The target is a fungal (S)-ureidoglycine aminohydrolase cupin domain-containing protein.

Target sequence: MSNLVPLTIVKGAGFEHIPLPNGENATVADFHTTRTKTSDGPTHVTSGFYKIVAGPARPAHYTFEEAKYVLQGQVDILDEATGVTHHLVPGDYAFFPVNSKVQFSTKSEGFAFYVVTRPVKTPHPNLQGREEDVTKPKSRL

Starting minibinder sequence: GESIFERMLREFREKVKNASPEEKREIRKAYRRRLQEVVASASDDDIDKEEVLELLDELLYDSDDFTVRSYSTPSMINITVTAEDGEKFRIRLR

Predicted complex (target, then binder):
């Protein structure tokens, strides 16, 4: 058996169509996930693309790490720890530590690549709101 | 009492406890199909999203052989998994 492992290659990934249904202003699109091999406990590396258009600011509270790199347009990020809104343009990079609180917005549109330490199953908090801001009753089936 | 998703997770874990890798793949395939059917037949208000996502994680856990695409917006999560044999598994949560 070979000990070599192949790469995962998605040519043109940044040009794939990412749906943004009517009435929505943001989409998080996971493209790849893997269970890490470099830690003693289970964790995941997930990567994909974030698309946002003008609309309500999207608050988020991170329970995982994210690196985000802007590819097109503008992504505005209010850093609640400092009160500063960062206006990111193509070529700009942001890192979101665990427990960071931010608000995403744009006056036009934005498109970014990300890497996060969560499995694909976990909803991205900046789309669902924060737990302290929104509480849904548990339902039964 | 125990929800249908909690029961499915408990039953799945018992079935895979001593299963071979090949048996695990078939059990996961069966439970993914059942999960898809249960979610499709239920009203959105009757679905506990956290329970569904926990079960789904168990059903996807041990395969880098799946193509996974997840599209999430403020109102929905859409997950598509394509197995090696081309079978598609889709879950939409709102």
């Amino acid at each position: 058996m070979s000990n070599l492992v192949p790469l995962t290659i998605v040519k043109g990934a940044g040009f794939e169509h990412i749906p943004l249904p009517n009435g929505e202003n943001a989409t998080v699109a996971d493209f790849h996930t893997t269970r890490t091999k470099t830690s003693d406990g289970p964790t995941h590396v997930t990567s994909g693309f974030y698309k946002i258009v003008a609309g309500p600011a999207r608050p988020a509270h991170y329970t995982f790490e994210e690196a985000k790199y802007v590819l097109q347009g503008q992504v505005d990020i209010l850093d609640e720890a400092t009160g500063v809104t960062h206006h990111l343009v193509p070529g700009d990079y942001a890192f979101f530590p665990v427990n960071s609180k931010v608000q995403f917005s744009t006056k036009s549109e934005g498109f970014a690549f990300y890497v996060v330490t969560r499995p694909v199953k976990t909803p991205h908090p900046n789309l669902q709101g924060r737990e302290e801001d929104v509480t849904k009753p548990k339902s039964r089936l | 009492g125990e929800s249908i998703f909690e029961r499915m997770l408990r039953e799945f874990r018992e079935k895979v406890k001593n299963a071979s890798p090949e048996e695990k793949r078939e059990i996961r395939k069966a439970y993914r199909r059942r999960l898809q059917e249960v979610v499709a037949s239920a009203s959105d208000d009757d679905i506990d999203k956290e329970e569904v996502l926990e079960l789904l994680d168990e059903l996807l856990y041990d395969s880098d052989d799946f193509t996974v695409r997840s599209y999430s917006t403020p109102s929905m999560i859409n997950i598509t998994v394509t197995a090696e044999d081309g079978e598609k598994f889709r879950i939409r949560l709102r």

Every structure and every verdict on binding here comes from computation, with no experimental measurement behind it.

What does p.Glu51Asp + p.Tyr71Phe do to the starting binder? Affinity is expected to stay about the same, so the starting design remains the parent, the best design so far and the basis of the next round. Binder position 51, in helix 3, makes no steady contact either way. In the binder's first strand, Tyr71 lies against target Ile18, Pro19, Thr27 and Ala29, and Phe keeps all but Ile18. Binder Leu53 and Ile77 also lose touch with target Pro123. The ring seems to matter more than its hydroxyl.

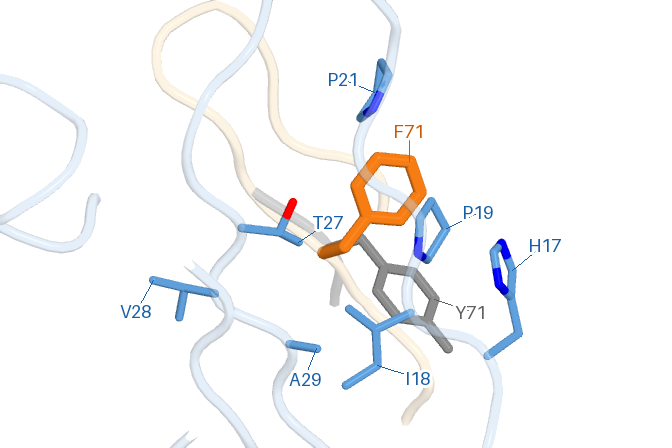
The site of p.Tyr71Phe with target Ile18, Pro19, Thr27 and Ala29, showing the old side chain in gray, the new one in orange and target residues in blue. Dashes in these pictures mark polar contacts in a single prediction; the text counts only contacts that most of the models share.

How does the binder respond to the loop mutations p.Tyr61Gln + p.Asp64Thr? The pair is expected to reduce affinity and is dropped. In the parent, Tyr61 rests against target Arg35, and Asp64 forms a salt bridge with target Lys37. The variant, lacking both the ring and the charge, cannot be placed reliably on the target. This round alone cannot say which loss matters.

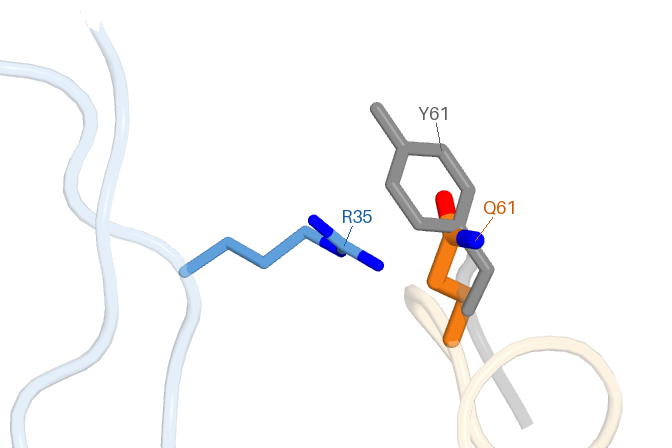
The site of p.Tyr61Gln with target Arg35.

What happens when p.Asp46Asn + p.Asp48Asn neutralizes two acids in a binder loop? No real change in affinity is expected, and the parent stays. Binder Asp46 has no steady partner, and Asp48 only grazes target Lys138. Asn46 brushes target Ser139 and Leu141, and Asn48 brushes Ser139. Such marginal contacts with the target's tail probably contribute little.

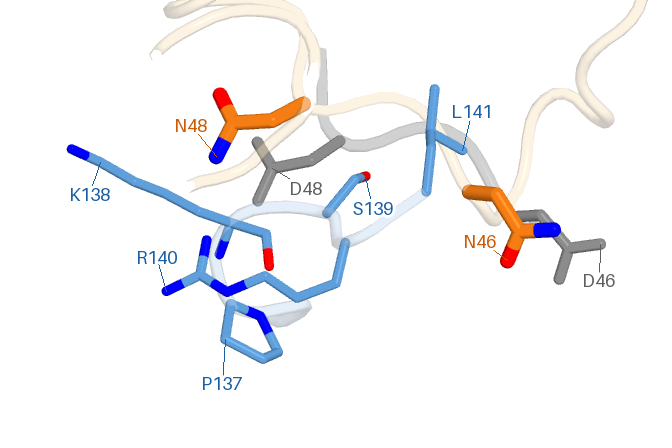
The sites of p.Asp46Asn and p.Asp48Asn with target residues Pro137 to Leu141.

What comes of p.Asp46Ser + p.Arg69Leu? A reduction in affinity is expected, so neither mutation is kept. Binder Arg69, in the first strand, forms a salt bridge with target Glu16, lies against target Phe31 and hydrogen-bonds to its backbone. Leucine cannot supply those polar side-chain interactions, and no dependable binding arrangement emerges. Since binder Asp46 has no steady contact, losing the arginine is the likelier cause.

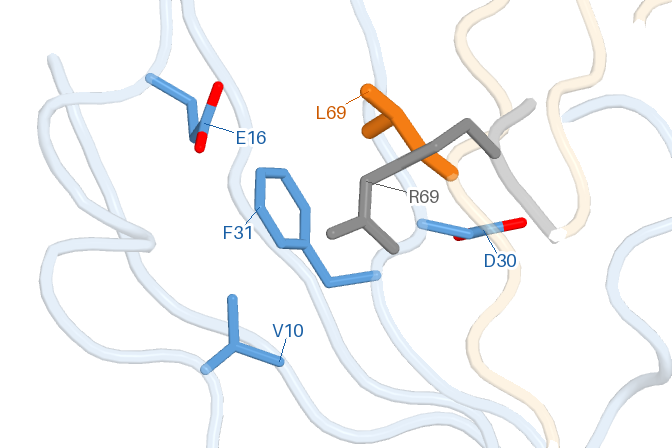
The site of p.Arg69Leu with target Val10, Glu16, Asp30 and Phe31.

And p.Asp64Gln on its own? It is expected to leave affinity essentially unchanged, and the parent is retained. The salt bridge to target Lys37 gives way to a glancing contact with target Val5, while binder Leu53 leaves target Pro123 and binder Val68 leaves target Val120. The bridge therefore looks dispensable. That casts suspicion on p.Tyr61Gln in the earlier pair, although threonine at 64 could have its own cost.

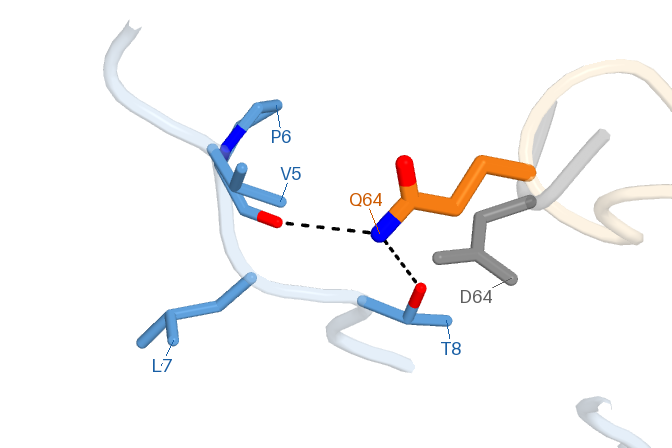
The site of p.Asp64Gln with target Val5 to Thr8, the old binder overlaid on the new pose.

What is the effect of p.Ser70Gln, in the binder's first strand? This mutation is expected to enhance affinity, and the variant becomes the parent. Position 70 keeps its backbone hydrogen bond to target Asp30, and the longer side chain now rests against that residue too. The binder shifts, bringing its Glu54 against target Lys121, while its Val68, Pro74 and Ile77 lose contact with target Val120, Glu24 and Pro123, respectively. The benefit may come from this repositioning as much as from the glutamine's own contact.

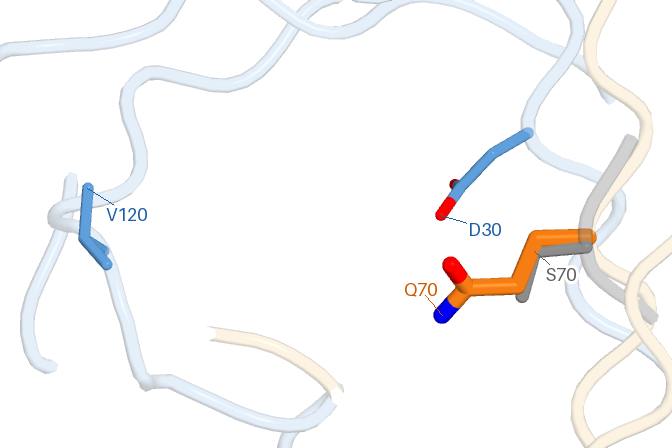
The site of p.Ser70Gln with target Asp30 and Val120.

Where does p.Glu54Asp + p.Gln70Ser lead? Expected affinity falls, and the Gln70 parent stands. In binder helix 3, Asp54 forms a salt bridge with target Lys121, which Glu54 simply lay against. Binder Ser70 keeps both the backbone bond and the contact with target Asp30. As the binder shifts, its Asp65 hydrogen-bonds to target Thr34 and its Val68 meets target Asp30 and Phe31. These added contacts do not explain the decline, though the pair does undo the preceding mutation.

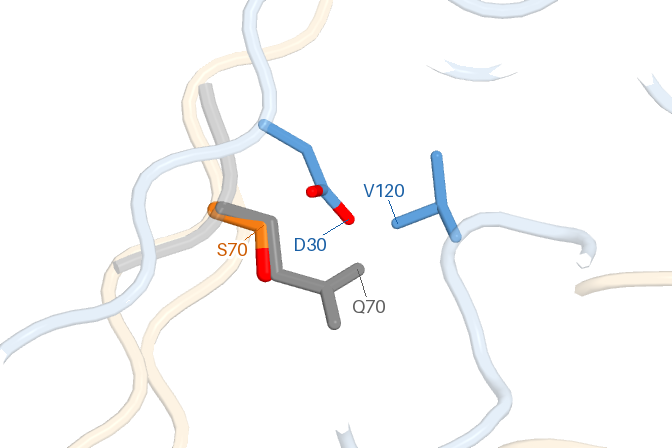
The site of p.Gln70Ser with target Asp30 and Val120.

How does an aromatic ring fare there, with p.Gln70Phe? It is expected to reduce affinity and is set aside. The backbone bond to target Asp30 survives, but the side chain now leans on target Val120 instead. The binder moves, and its Glu54 loses target Lys121. The new hydrophobic contact apparently fails to make up for that rearrangement.

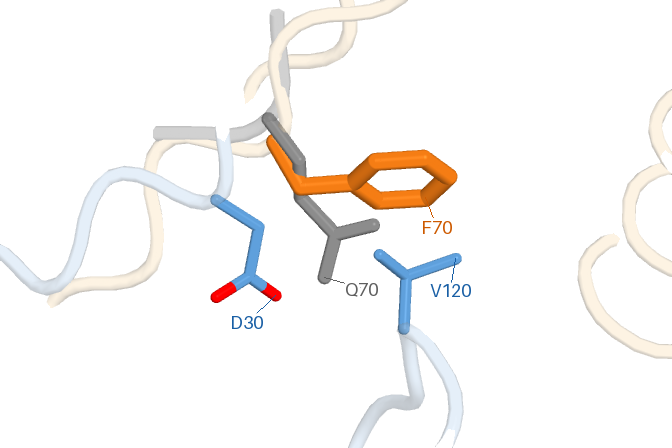
The site of p.Gln70Phe with target Asp30 and Val120.

What follows from p.Asp57Glu + p.Pro74Gly? A large reduction in affinity is expected, and the parent is unchanged. In the parent's helix 3, Asp57 forms a salt bridge with target Arg35, hydrogen-bonds to target His44 and sits against His44 and Val120. Binder Pro74, in a loop, touches target Arg58. The variant has no convincing modelled complex. A longer acid may misplace the charge, and glycine may loosen the loop, but these effects cannot be separated.

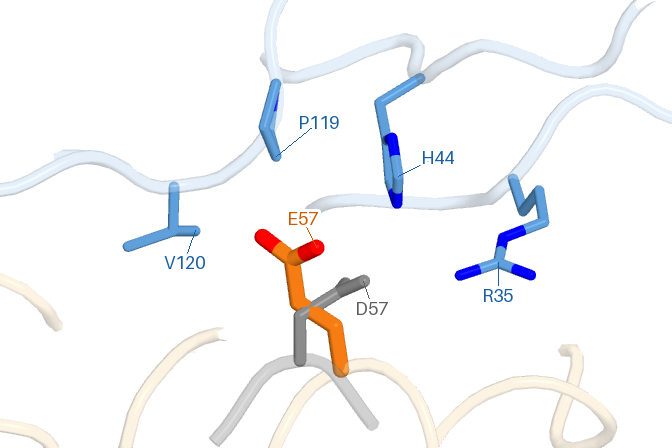
The site of p.Asp57Glu with target Arg35, His44, Pro119 and Val120.

What about p.Pro74Ile alone? Isoleucine is expected to enhance affinity, giving a new parent. Binder Ile74 keeps the contact with target Arg58, adds one with target Glu24 and hydrogen-bonds to Glu24 through its own backbone. Unlike proline, isoleucine has a backbone NH to donate, which plausibly helps. Glycine has one too, so the branched side chain may also count, although glycine was never tried alone.

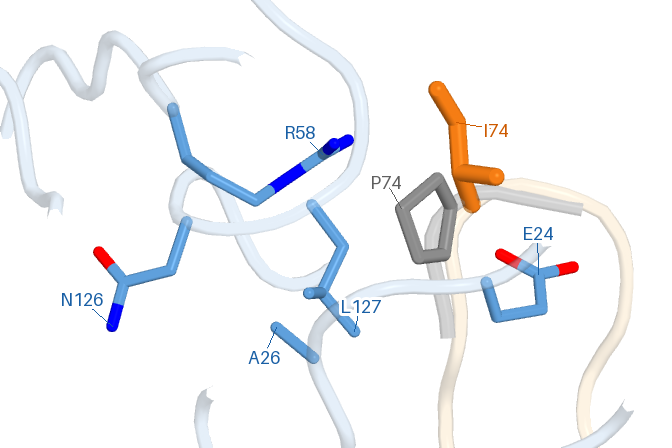
The site of p.Pro74Ile with target Glu24, Ala26, Arg58 and Leu127.

How does the first strand take p.Phe66Val + p.Val68Met? Enhanced affinity is expected, and both mutations are carried forward. Binder position 66 has no steady target contact before or after. Binder Val68 skims target Asp30 and Phe31, whereas the longer Met68 also reaches His32, Thr33 and Lys121, all lightly. Flexible methionine may follow this surface better, but the contacts are faint and neither mutation can be credited alone.

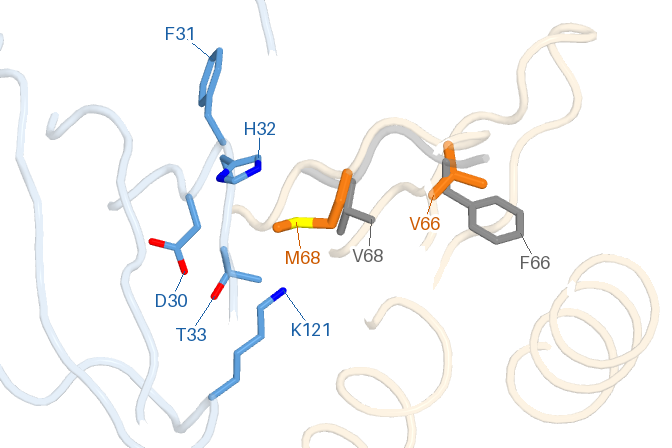
The sites of p.Phe66Val and p.Val68Met with target Asp30 to Thr33 and Lys121.

What results from p.Arg69Phe + p.Thr73Val? The pair is expected to reduce affinity sharply and is discarded, with no reliable placement on the target. Phenylalanine cannot reproduce binder Arg69's salt bridge to target Glu16 or its hydrogen bond to Phe31. In the binder's loop, Thr73 touches target Pro21, Glu24 and Thr27 and hydrogen-bonds to Glu24. Valine has a similar shape but no hydroxyl. Either polar loss could be responsible.

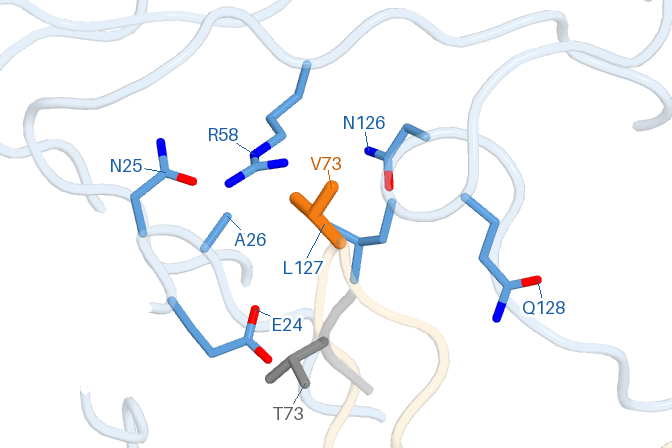
The site of p.Thr73Val with target Glu24, Ala26, Arg58 and Leu127, the variant overlaid on the earlier design's pose.

What does reversing a charge with p.Arg69Asp do? Expected affinity drops steeply, so the parent keeps its arginine. A short acid replaces the long, positive partner of target Glu16 and Phe31, and the complex is no longer modelled with confidence. This mutation isolates position 69. Repulsion from Glu16 may contribute, but the leucine and phenylalanine variants also suffer, suggesting that the shared problem is losing arginine's interactions.

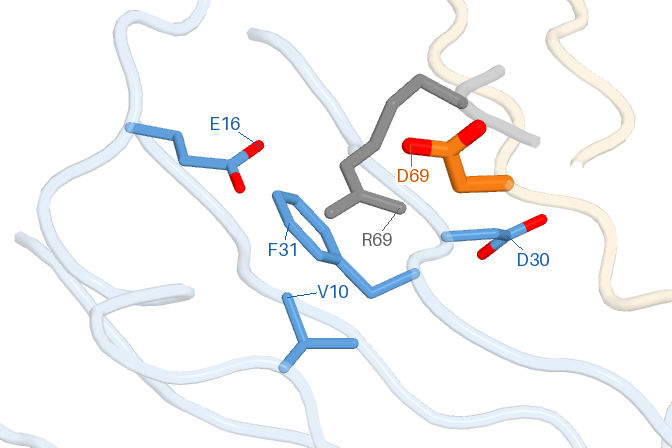
The site of p.Arg69Asp with target Val10, Glu16, Asp30 and Phe31.

How does p.Gln70Ser + p.Asn78Leu compare with the parent? It is expected to enhance affinity and takes over as parent. Binder position 70 makes the same backbone bond to target Asp30 with either residue, and position 78, in the second strand, has no steady target contact. Elsewhere, binder Met68 settles against target Val120 and binder Ile74 gains contact with target Glu24 as binder Thr73 loses its packing there. Leucine might stabilize the strand, but it is not tested alone. Given the earlier rounds, the preferred residue at 70 seems to depend on the rest of the binder.

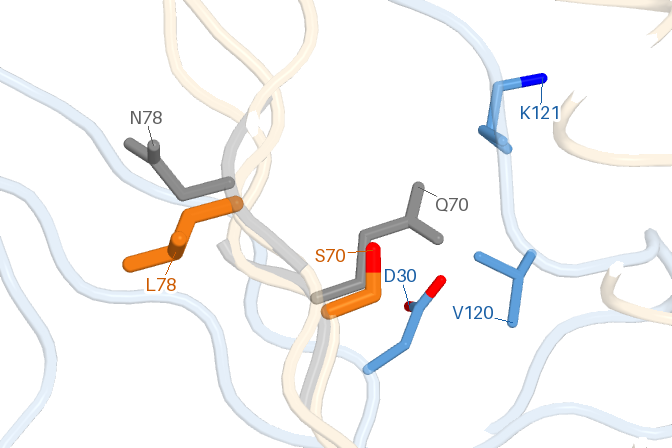
The sites of p.Gln70Ser and p.Asn78Leu with target Asp30, Val120 and Lys121.

What does p.Ser75Pro do in the loop between the binder's strands? It is expected to reduce affinity greatly and is not kept. Binder Ser75 hydrogen-bonds to target Glu24 through both its backbone and its side chain. Proline has neither a backbone NH nor a hydroxyl, and it restricts the loop's shape, which probably explains why no trustworthy complex is predicted.

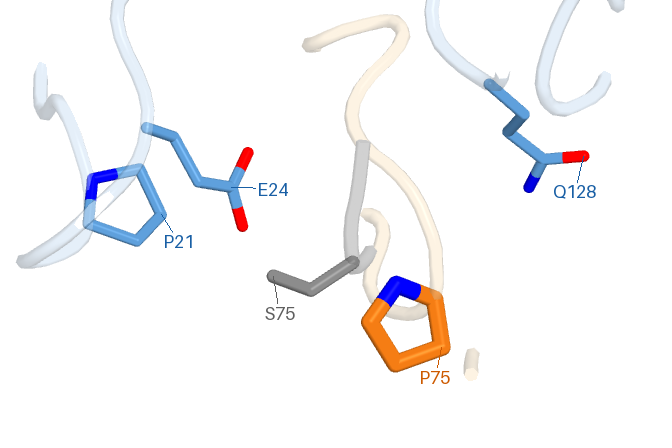
The site of p.Ser75Pro with target Pro21, Glu24 and Gln128, the variant overlaid on the earlier design's pose.

What is the outcome of p.Thr73Gly + p.Ile77Phe? Affinity is expected to fall a long way, leaving the parent in place. Glycine removes the binder side chain that touches target Pro21 and Thr27 and hydrogen-bonds to Glu24. In the binder's second strand, Ile77 fits against target Thr122 and Pro123, where phenylalanine may be too bulky. The variant's position on the target is uncertain, and either mutation could be the cause.

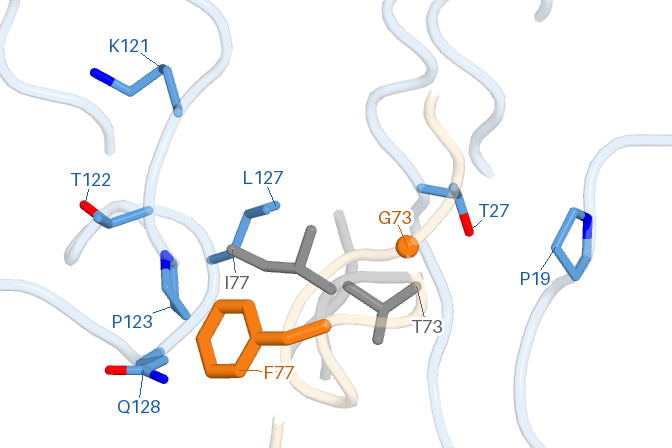
The sites of p.Thr73Gly and p.Ile77Phe with target Pro19, Thr27, Thr122 and Pro123, the variant overlaid on the earlier design's pose.

How does p.Tyr71Trp play out? A large reduction in affinity is expected, and the parent keeps its tyrosine. Binder Trp71 still meets target Pro19 and Ala29 but loses Ile18 and Thr27. New contacts of binder Lys49 with target Thr122 and binder Ser70 with target Val120 do not compensate. Since the phenylalanine variant also loses Ile18 at no evident cost, the likelier problem is the bulkier ring's fit, including the loss of Thr27.

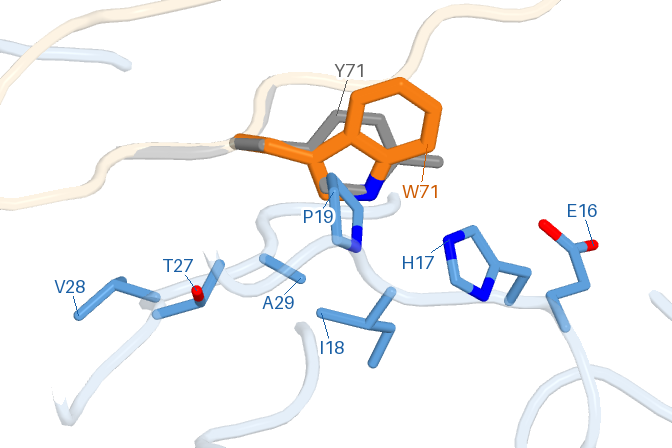
The site of p.Tyr71Trp with target Ile18, Pro19, Thr27 and Ala29.

The best design overall carries p.Phe66Val + p.Val68Met + p.Pro74Ile + p.Asn78Leu, with position 70 back to serine. Its interface is modelled with confidence, and its expected affinity is far higher than that of the starting binder.

Final sequence: GESIFERMLREFREKVKNASPEEKREIRKAYRRRLQEVVASASDDDIDKEEVLELLDELLYDSDDVTMRSYSTISMILITVTAEDGEKFRIRLR

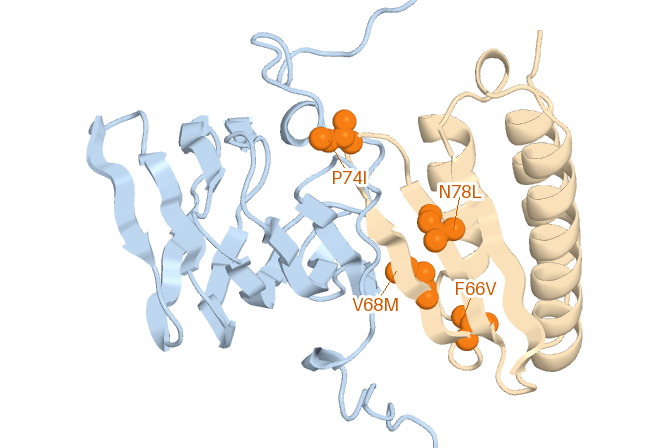
The whole final complex, with the target in pale blue, the binder in pale orange and the side chains that differ from the start as orange spheres.

The predictions favor a binder strand that pairs with the target's, with binder positions 70 and 72 bonding backbone to backbone with target Asp30 and Val28. Binder position 69 calls for arginine, to reach target Glu16 and Phe31, and position 71 for a single aromatic ring over target Pro19, Thr27 and Ala29. Serine or glutamine can serve at 70, depending on context. Methionine at 68 lies against target His32 and Val120, though its benefit is seen only together with Val66.

In the following loop, the predictions favor hydrogen-bond donors around target Glu24: binder Thr73, Ser75 and the backbone of Ile74, whose side chain also meets target Arg58. The best design further keeps binder Ile77 against target Thr122 and Pro123, Asp57 against target Arg35 and His44, and Tyr61 beside Arg35, although these positions are changed only in pairs. Charges at binder positions 46, 48 and 64 appear optional. The predictions argue against replacing Arg69 with an acidic or hydrophobic residue, and against phenylalanine at 70, tryptophan at 71 and proline at 74 or 75.